# Reading side-chain swaps in a minibinder for protein-disulfide reductase

The starting design is a 65-residue minibinder set against a protein-disulfide reductase from Cucujiformia, possibly a single domain of it.

Target: MKDAEDSVPSVNTAKYLDEKVNIETLVGKHILTKDGQVISVCRHFKAKKILIYFFSAAWAPAIDVIARLKSLYVENLNRNTRMEIIFVSSDTDESTFNQYFAEQGPWCAIPFRSAICDELRWMYGITCLPQIIVIRTDGTVITRKGKDELESLGNNVIVCWAEYIQQ

Starting design: MKREHSVKIGNVTIYKRDGEFWISPTREFLEIIMRARGLSEEEALAYIVIRYRPQLRDFARRYSQ

The binder's third strand pairs backbone to backbone with target Val11 and Thr13. Its first helix lies against the target helix spanning Ala115 to Tyr124, and its second runs along target Tyr16 to Leu26.

All structures and outcomes here are model predictions, and experiments might show otherwise. Each variant is compared with the baseline, the best design up to that point. Swaps are always in the binder, and target residues are marked as such.

## Variant 1

Q: Ser24 hydrogen-bonds to target Pro9 and Ser10, Glu41 grazes target Pro9, and Arg53 bonds to the backbone of target Tyr16 and Glu19. What do Ser24Tyr, Glu41Thr and Arg53Lys do?

A: Predicted affinity is about unchanged, so the baseline stays. Tyr24 rests on target Ser10 without hydrogen bonds, and Thr41 has no lasting contact. Lys53 bonds to the backbone of target Leu17 and Glu19, suggesting that either long cation can serve this loop.

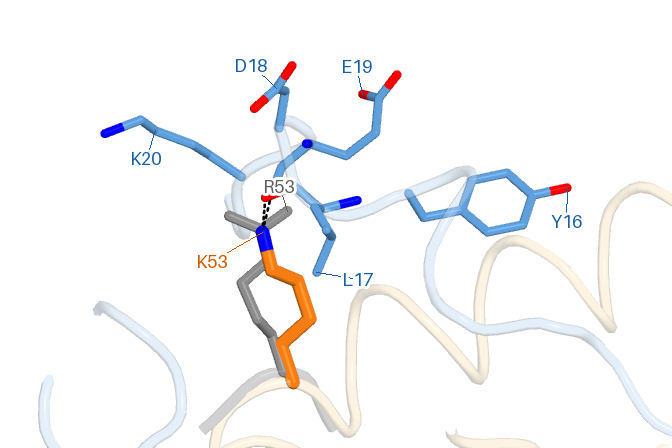
Arg53Lys near target Tyr16 to Lys20, with the old side chain gray, the new one orange and the target blue. Each close-up shows one of several predicted models, with close polar atoms joined by dashes; a bond that most other predictions lack is treated as absent in the text.

## Variant 2

Q: Phe21 pairs with target Thr13, and Ile33 touches target Glu119. Arg37 forms a salt bridge with that glutamate and bonds to the backbone of target Glu24 and Thr25. How do Phe21Val, Ile33Arg and Arg37Lys fare?

A: The variant ranks far lower and cannot be placed reliably. Lysine keeps the charge but may be unable to span arginine's partners, though the other swaps could also be responsible.

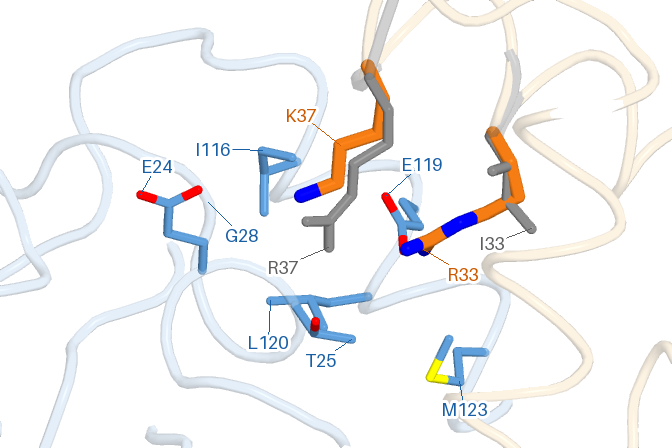
Arg37Lys and Ile33Arg, overlaid on the earlier pose, near target Glu24, Thr25 and Glu119.

## Variant 3

Q: Glu20 hydrogen-bonds to target Asn12. Arg51 lies against target Thr25, Leu26 and Met123 and bonds to target Tyr53 and Tyr124. What follows from Glu20Met and Arg51Gln?

A: Computed binding goes down sharply, and the pose is uncertain. Shorter, neutral glutamine probably cannot reach those tyrosines, and methionine gives up glutamate's polar tip.

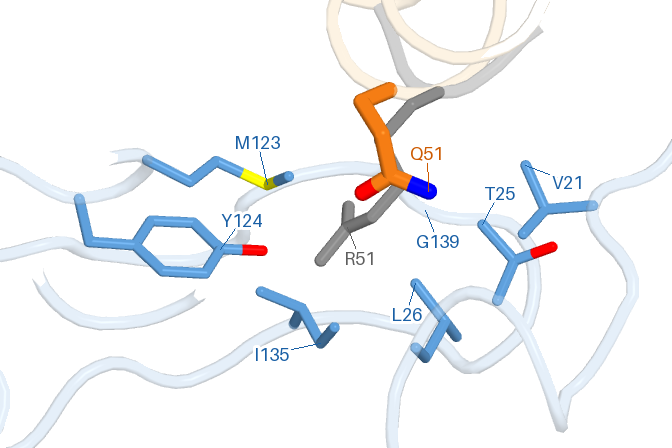
Arg51Gln among target Thr25, Leu26, Met123 and Tyr124.

## Variant 4

Q: Phe29 sits against target Trp122 and Met123, Ala46 meets target Tyr16, and Arg57 skims target Thr140. What about Phe29Met, Ala46Asn and Arg57Val?

A: This is a much poorer predicted binder, without a dependable pose. Losing a flat ring on one hydrophobic patch and putting a polar amide on another are both plausible causes.

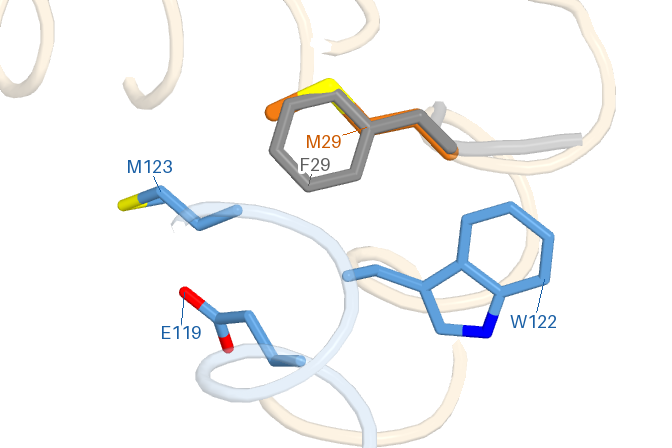
Phe29Met beside target Glu119, Trp122 and Met123.

## Variant 5

Q: Arg27 touches target Pro9, Ala36 meets target Ala115 and Ile116, and Leu45 covers target Pro9 and Val11. How do Arg27Asp, Ala36Ser and Leu45Ile compare?

A: Predicted affinity decreases steeply, leaving no trustworthy placement. Polar side chains may suit these nonpolar spots badly, and isoleucine's early branch may disturb the helix.

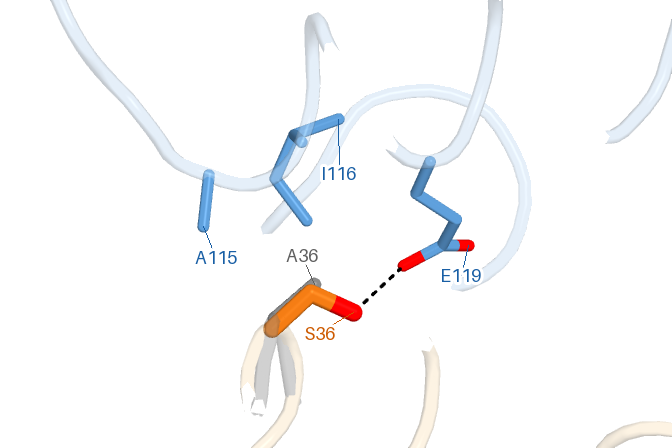
Ala36Ser facing target Ala115, Ile116 and Glu119.

## Variant 6

Q: On the pairing strand, Trp22 spans target Ser10 to Asn12, while Ile23 bonds to the backbone of target Val11 and touches target Thr13. What comes of Trp22Tyr and Ile23Leu?

A: The variant ranks lower. Backbone pairing survives, but Tyr22 misses target Ser10 and Leu23 loses target Thr13. Reduced coverage of this stretch is a likely cause.

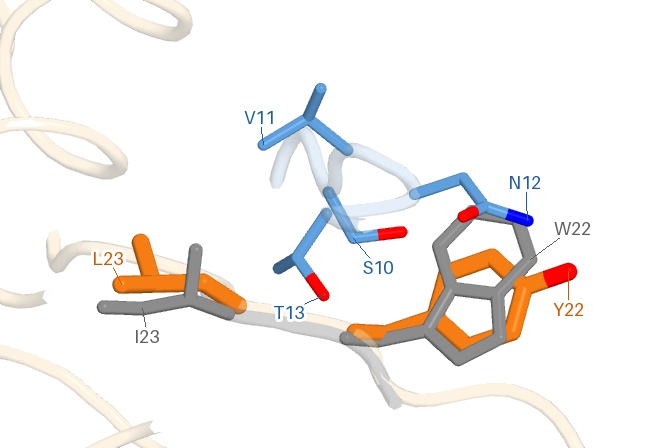
Trp22Tyr and Ile23Leu along target Ser10 to Thr13.

## Variant 7

Q: Arg37 links target Glu24, Thr25 and Glu119, Tyr52 touches target Met123, and Gln55 has no regular partner. What do Arg37Leu, Tyr52Phe and Gln55Asn bring?

A: Computed binding goes far down, with no clear pose. Leucine can supply neither the salt bridge nor the side-chain hydrogen bonds, making it the leading suspect.

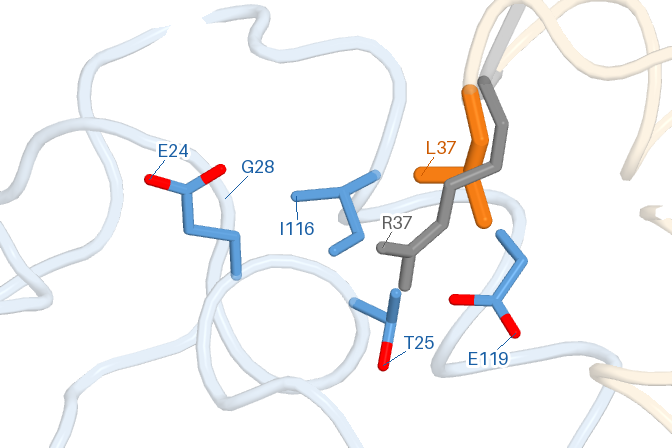
Arg37Leu near target Glu24, Thr25, Ile116 and Glu119.

## Variant 8

Q: Ile23 meets target Val11 and Thr13, Ile32 lies across target Asp118, Glu119 and Trp122, and Ala36 faces target Ala115 and Ile116. How do Ile23Met, Ile32Arg and Ala36Val perform?

A: They make a far poorer predicted binder, and the pose shifts. Met23 keeps the old contacts, but Arg32 retains only target Trp122 and Val36 disengages. Larger side chains probably spoil the close fit between the helices.

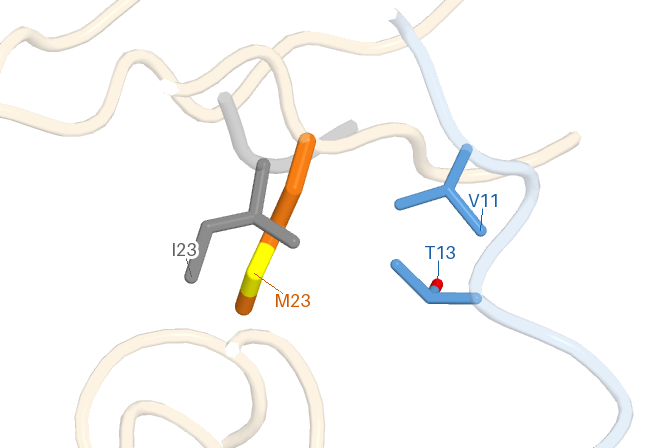
Ile23Met beside target Val11 and Thr13.

## Variant 9

Q: Val49 touches target Val11, Thr13 and Tyr16, and Tyr52 leans on target Met123. What is the effect of Val49Thr and Tyr52His?

A: Predicted affinity decreases. Thr49 loses target Val11, and His52 hardly reaches the methionine. Both swaps add polarity where nonpolar contact seems preferred.

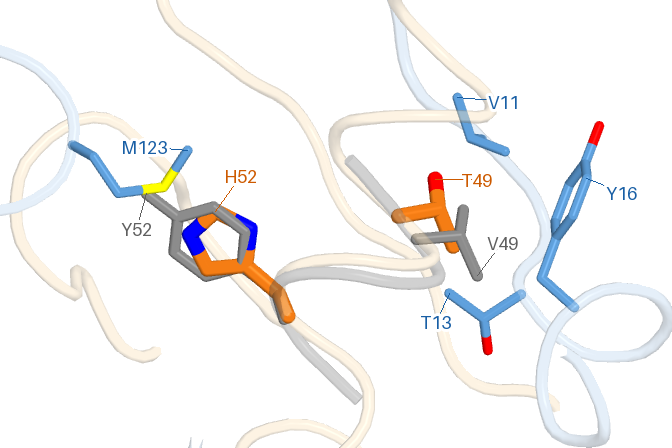
Val49Thr and Tyr52His with target Val11, Thr13, Tyr16 and Met123.

## Variant 10

Q: Trp22 covers target Ser10 to Asn12, and Tyr52 meets target Met123. Where do Trp22Asn and Tyr52Pro leave the design?

A: It ranks much lower, and its placement is unresolved. Asparagine offers far less surface than tryptophan, and proline probably disrupts the second helix.

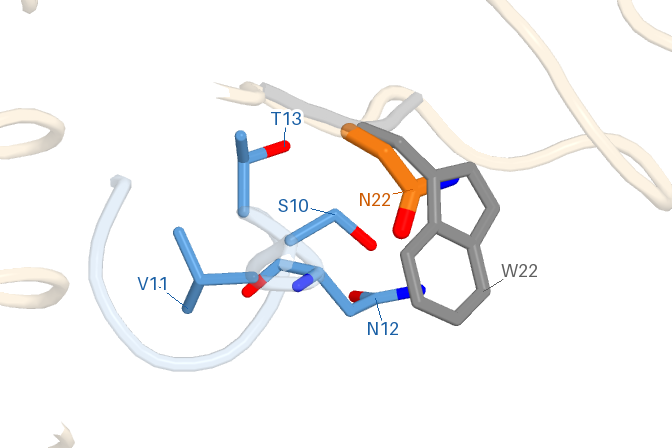
Trp22Asn next to target Ser10 to Thr13.

## Variant 11

Q: Trp22 lies along target Ser10 to Asn12, Ile32 on target Asp118, Glu119 and Trp122, and Ala36 on target Ala115 and Ile116. What happens with Trp22Tyr, Ile32Ala and Ala36Leu?

A: Computed binding goes down by a wide margin. Tyr22 bonds to target Asn12 but misses target Ser10. Ala32 keeps only target Trp122, Leu36 moves to target Asp118 and Glu119, and binder Arg35 loses its salt bridge to target Asp118. Moving bulk along this helix apparently upsets its fit.

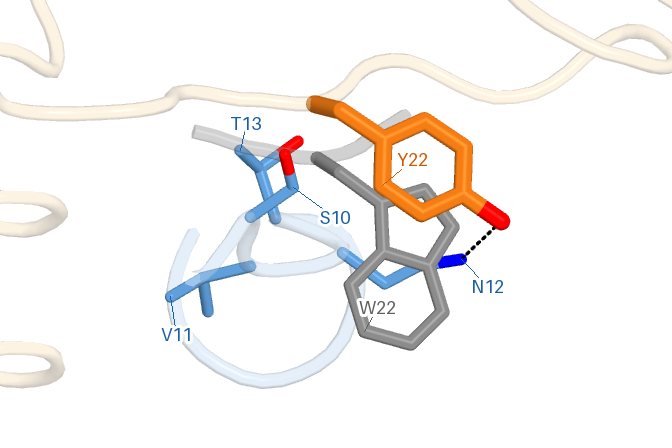
Trp22Tyr against target Ser10 to Thr13.

## Variant 12

Q: Arg37 bridges to target Glu119, Leu45 covers target Pro9 and Val11, and Val49 meets target Val11, Thr13 and Tyr16. How do Arg37Ser, Leu45Phe and Val49Gly turn out?

A: Predicted affinity decreases greatly, and no credible pose emerges. Serine lacks arginine's reach and charge, phenylalanine may crowd its site, and glycine tends to loosen helices.

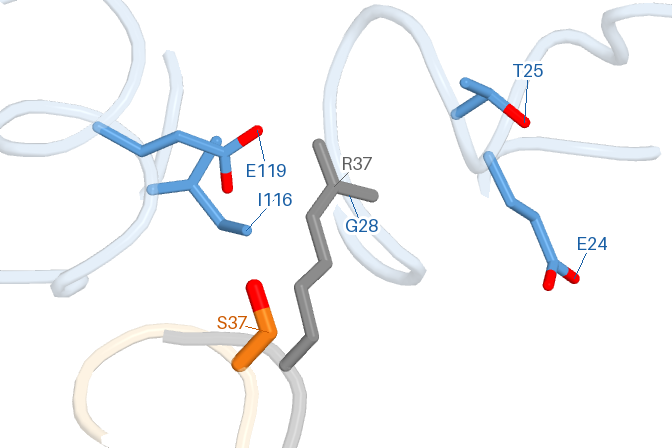
Arg37Ser, overlaid on the earlier pose, near target Glu24, Thr25 and Glu119.

## Variant 13

Q: Glu20 bonds to target Asn12, Ala46 touches target Tyr16, and Tyr52 touches target Met123. What results from Glu20Lys, Ala46Val and Tyr52Gly?

A: The result is a much poorer predicted binder in a different pose. Val46 still meets target Tyr16, but Lys20 has no stable partner and Gly52 only brushes target Trp122. Losing the hydrogen bond and the ring may unseat the binder.

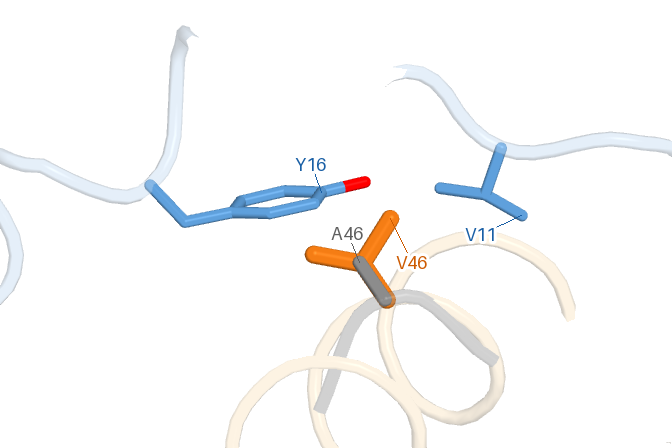
Ala46Val near target Val11 and Tyr16, with the old binder overlaid on the new pose.

## Variant 14

Q: Loop residue Asn11 touches target Trp122 and bonds to its backbone, while Ile48 makes no lasting target contact. What do Asn11Tyr and Ile48Leu change?

A: Predicted affinity increases, and both swaps enter the baseline. Tyr11 rests against target Trp122 without the hydrogen bond, and Leu48 stays off the interface. Aromatic contact may explain the gain, although leucine could also steady the helix.

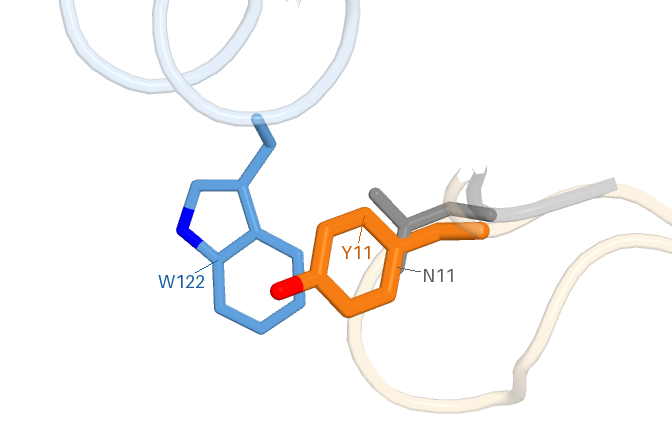
Asn11Tyr beside target Trp122.

## Variant 15

Q: Ile32 meets target Asp118, Glu119 and Trp122, Leu45 covers target Pro9 and Val11, and Arg51 bonds to target Thr25, Tyr53 and Tyr124. How do Ile32Gln, Leu45Tyr and Arg51Leu rank?

A: They rank far lower, with the binder's position in doubt. Leucine cannot make arginine's hydrogen bonds, and the other swaps bring polarity or bulk to probably snug sites.

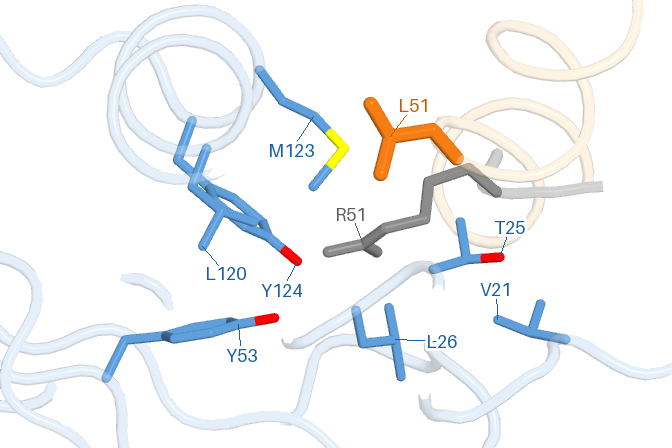
Arg51Leu among target Thr25, Tyr53, Met123 and Tyr124.

## Variant 16

Q: Arg3 grazes target Glu5, Tyr15 hydrogen-bonds to target Ser10, and Ile33 touches target Glu119. What follows from Arg3Tyr, Tyr15Phe and Ile33Val?

A: Computed binding holds roughly level, and the baseline stands. Tyr3 loses touch with the target, while Phe15 and Val33 keep their partners. The Tyr15 hydroxyl therefore seems dispensable.

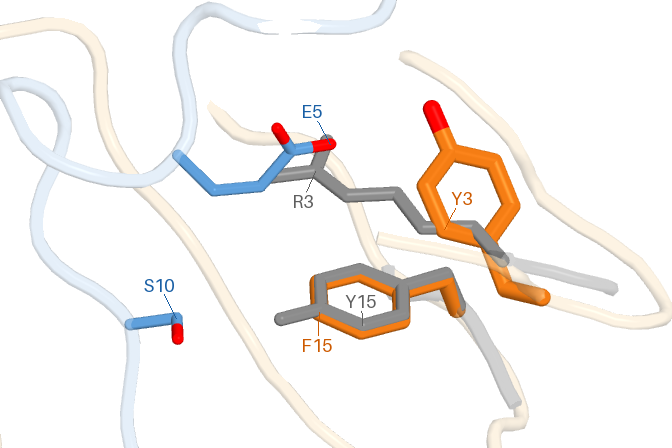
Tyr15Phe and Arg3Tyr near target Ser10 and Glu5.

## Variant 17

Q: Ile23 pairs with target Val11 and touches target Thr13, Val49 meets both of those and target Tyr16, and Pro54 rests on target Thr140. What comes of Ile23Leu, Val49Ala and Pro54Asn?

A: This is a better predicted binder and becomes the baseline. Leu23 settles against target Val11, Ala49 keeps only target Tyr16, and Asn54 hydrogen-bonds to target Thr140. Binder Arg51 gains a salt bridge to target Glu119.

Removing proline may relax the helix, and alanine may leave room for Leu23. Ile23Leu was also in the lower-ranking variant 6, so its value may depend on its companions.

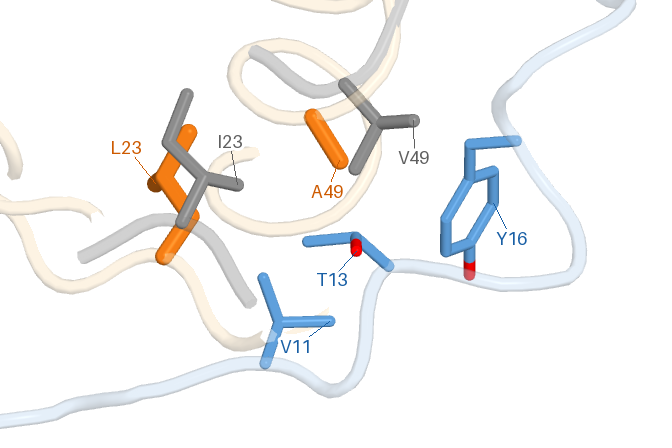
Ile23Leu and Val49Ala facing target Val11, Thr13 and Tyr16.

## Variant 18

Q: Leu56 touches target Thr13 and Leu17, while Ala60 has no regular target contact. How do Leu56Ile and Ala60Ile fare?

A: Computed binding goes up, and both swaps are kept. Ile56 holds the same partners, and Ile60 now reaches target Leu17. Extending the hydrophobic face of the helix is the likely benefit.

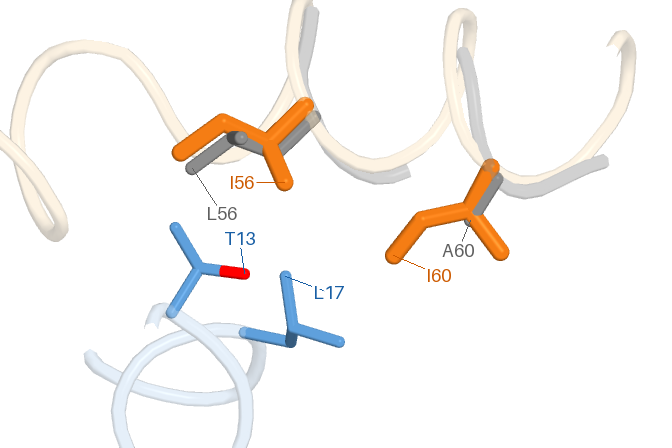
Leu56Ile and Ala60Ile beside target Thr13 and Leu17.

## Variant 19

Q: Arg3 now forms a salt bridge with target Glu5, Trp22 spans target Ser10 to Asn12, and Ala49 touches target Tyr16. What do Arg3Tyr, Trp22Tyr and Ala49Val do?

A: The variant ranks lower and is set aside. The salt bridge disappears, and Tyr22 misses target Ser10. Val49 regains target Thr13, but binder Ile50 loses target Tyr16 and binder Ile60 loses target Leu17. Valine may be propping the helix away.

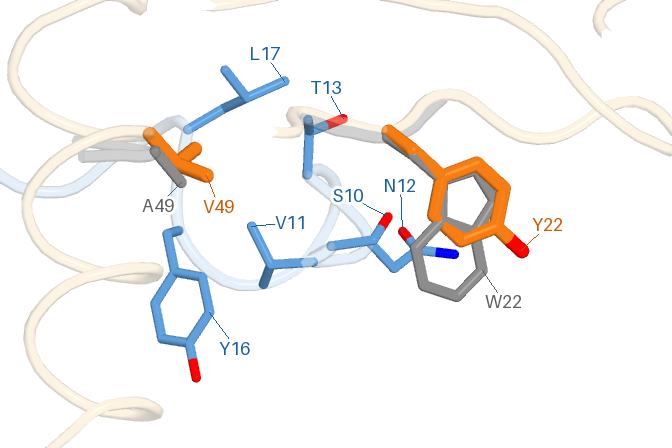
Trp22Tyr and Ala49Val near target Ser10 to Thr13, Tyr16 and Leu17.

## The resulting design

Variant 18 is the best overall, ranking far higher than the start with a confidently predicted interface. It carries Asn11Tyr, Ile23Leu, Ile48Leu, Val49Ala, Pro54Asn, Leu56Ile and Ala60Ile.

Final design: MKREHSVKIGYVTIYKRDGEFWLSPTREFLEIIMRARGLSEEEALAYLAIRYRNQIRDFIRRYSQ

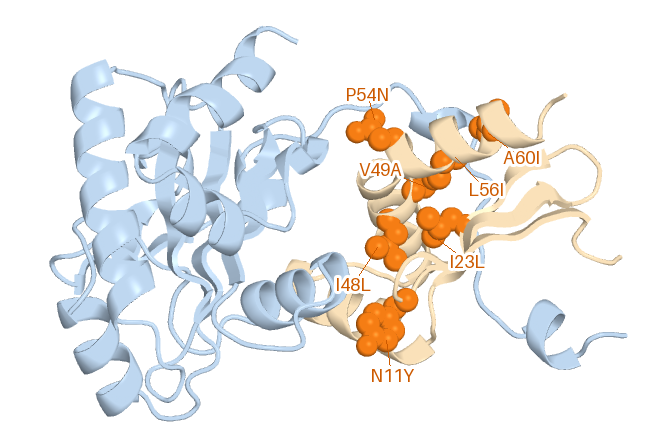
The final complex, with the target pale blue, the binder pale orange and the changed side chains as orange spheres.

## What the target wants

Swaps always came in groups, so preferences at single positions are inferences. The predictions favor a strand paired with target Val11 and Thr13, with binder Trp22 covering the adjoining stretch. They also favor binder Arg37 and Arg51, whose long, charged side chains join target Glu119 to the backbone around target Thr25.

Target Trp122 and Met123 appear to suit aromatics at binder positions 11, 29 and 52, with Ile32 alongside. Binder Leu45 covers target Pro9 and Val11, and alanines fit the close approaches at binder positions 36, 46 and 49. Farther along the second helix, the predictions favor binder Asn54 facing target Thr140, and isoleucines at binder positions 56 and 60 against target Leu17.

The changes to avoid are replacing either central arginine, shrinking Trp22, adding bulk or polarity at the snug nonpolar sites, and putting glycine or proline into the second helix.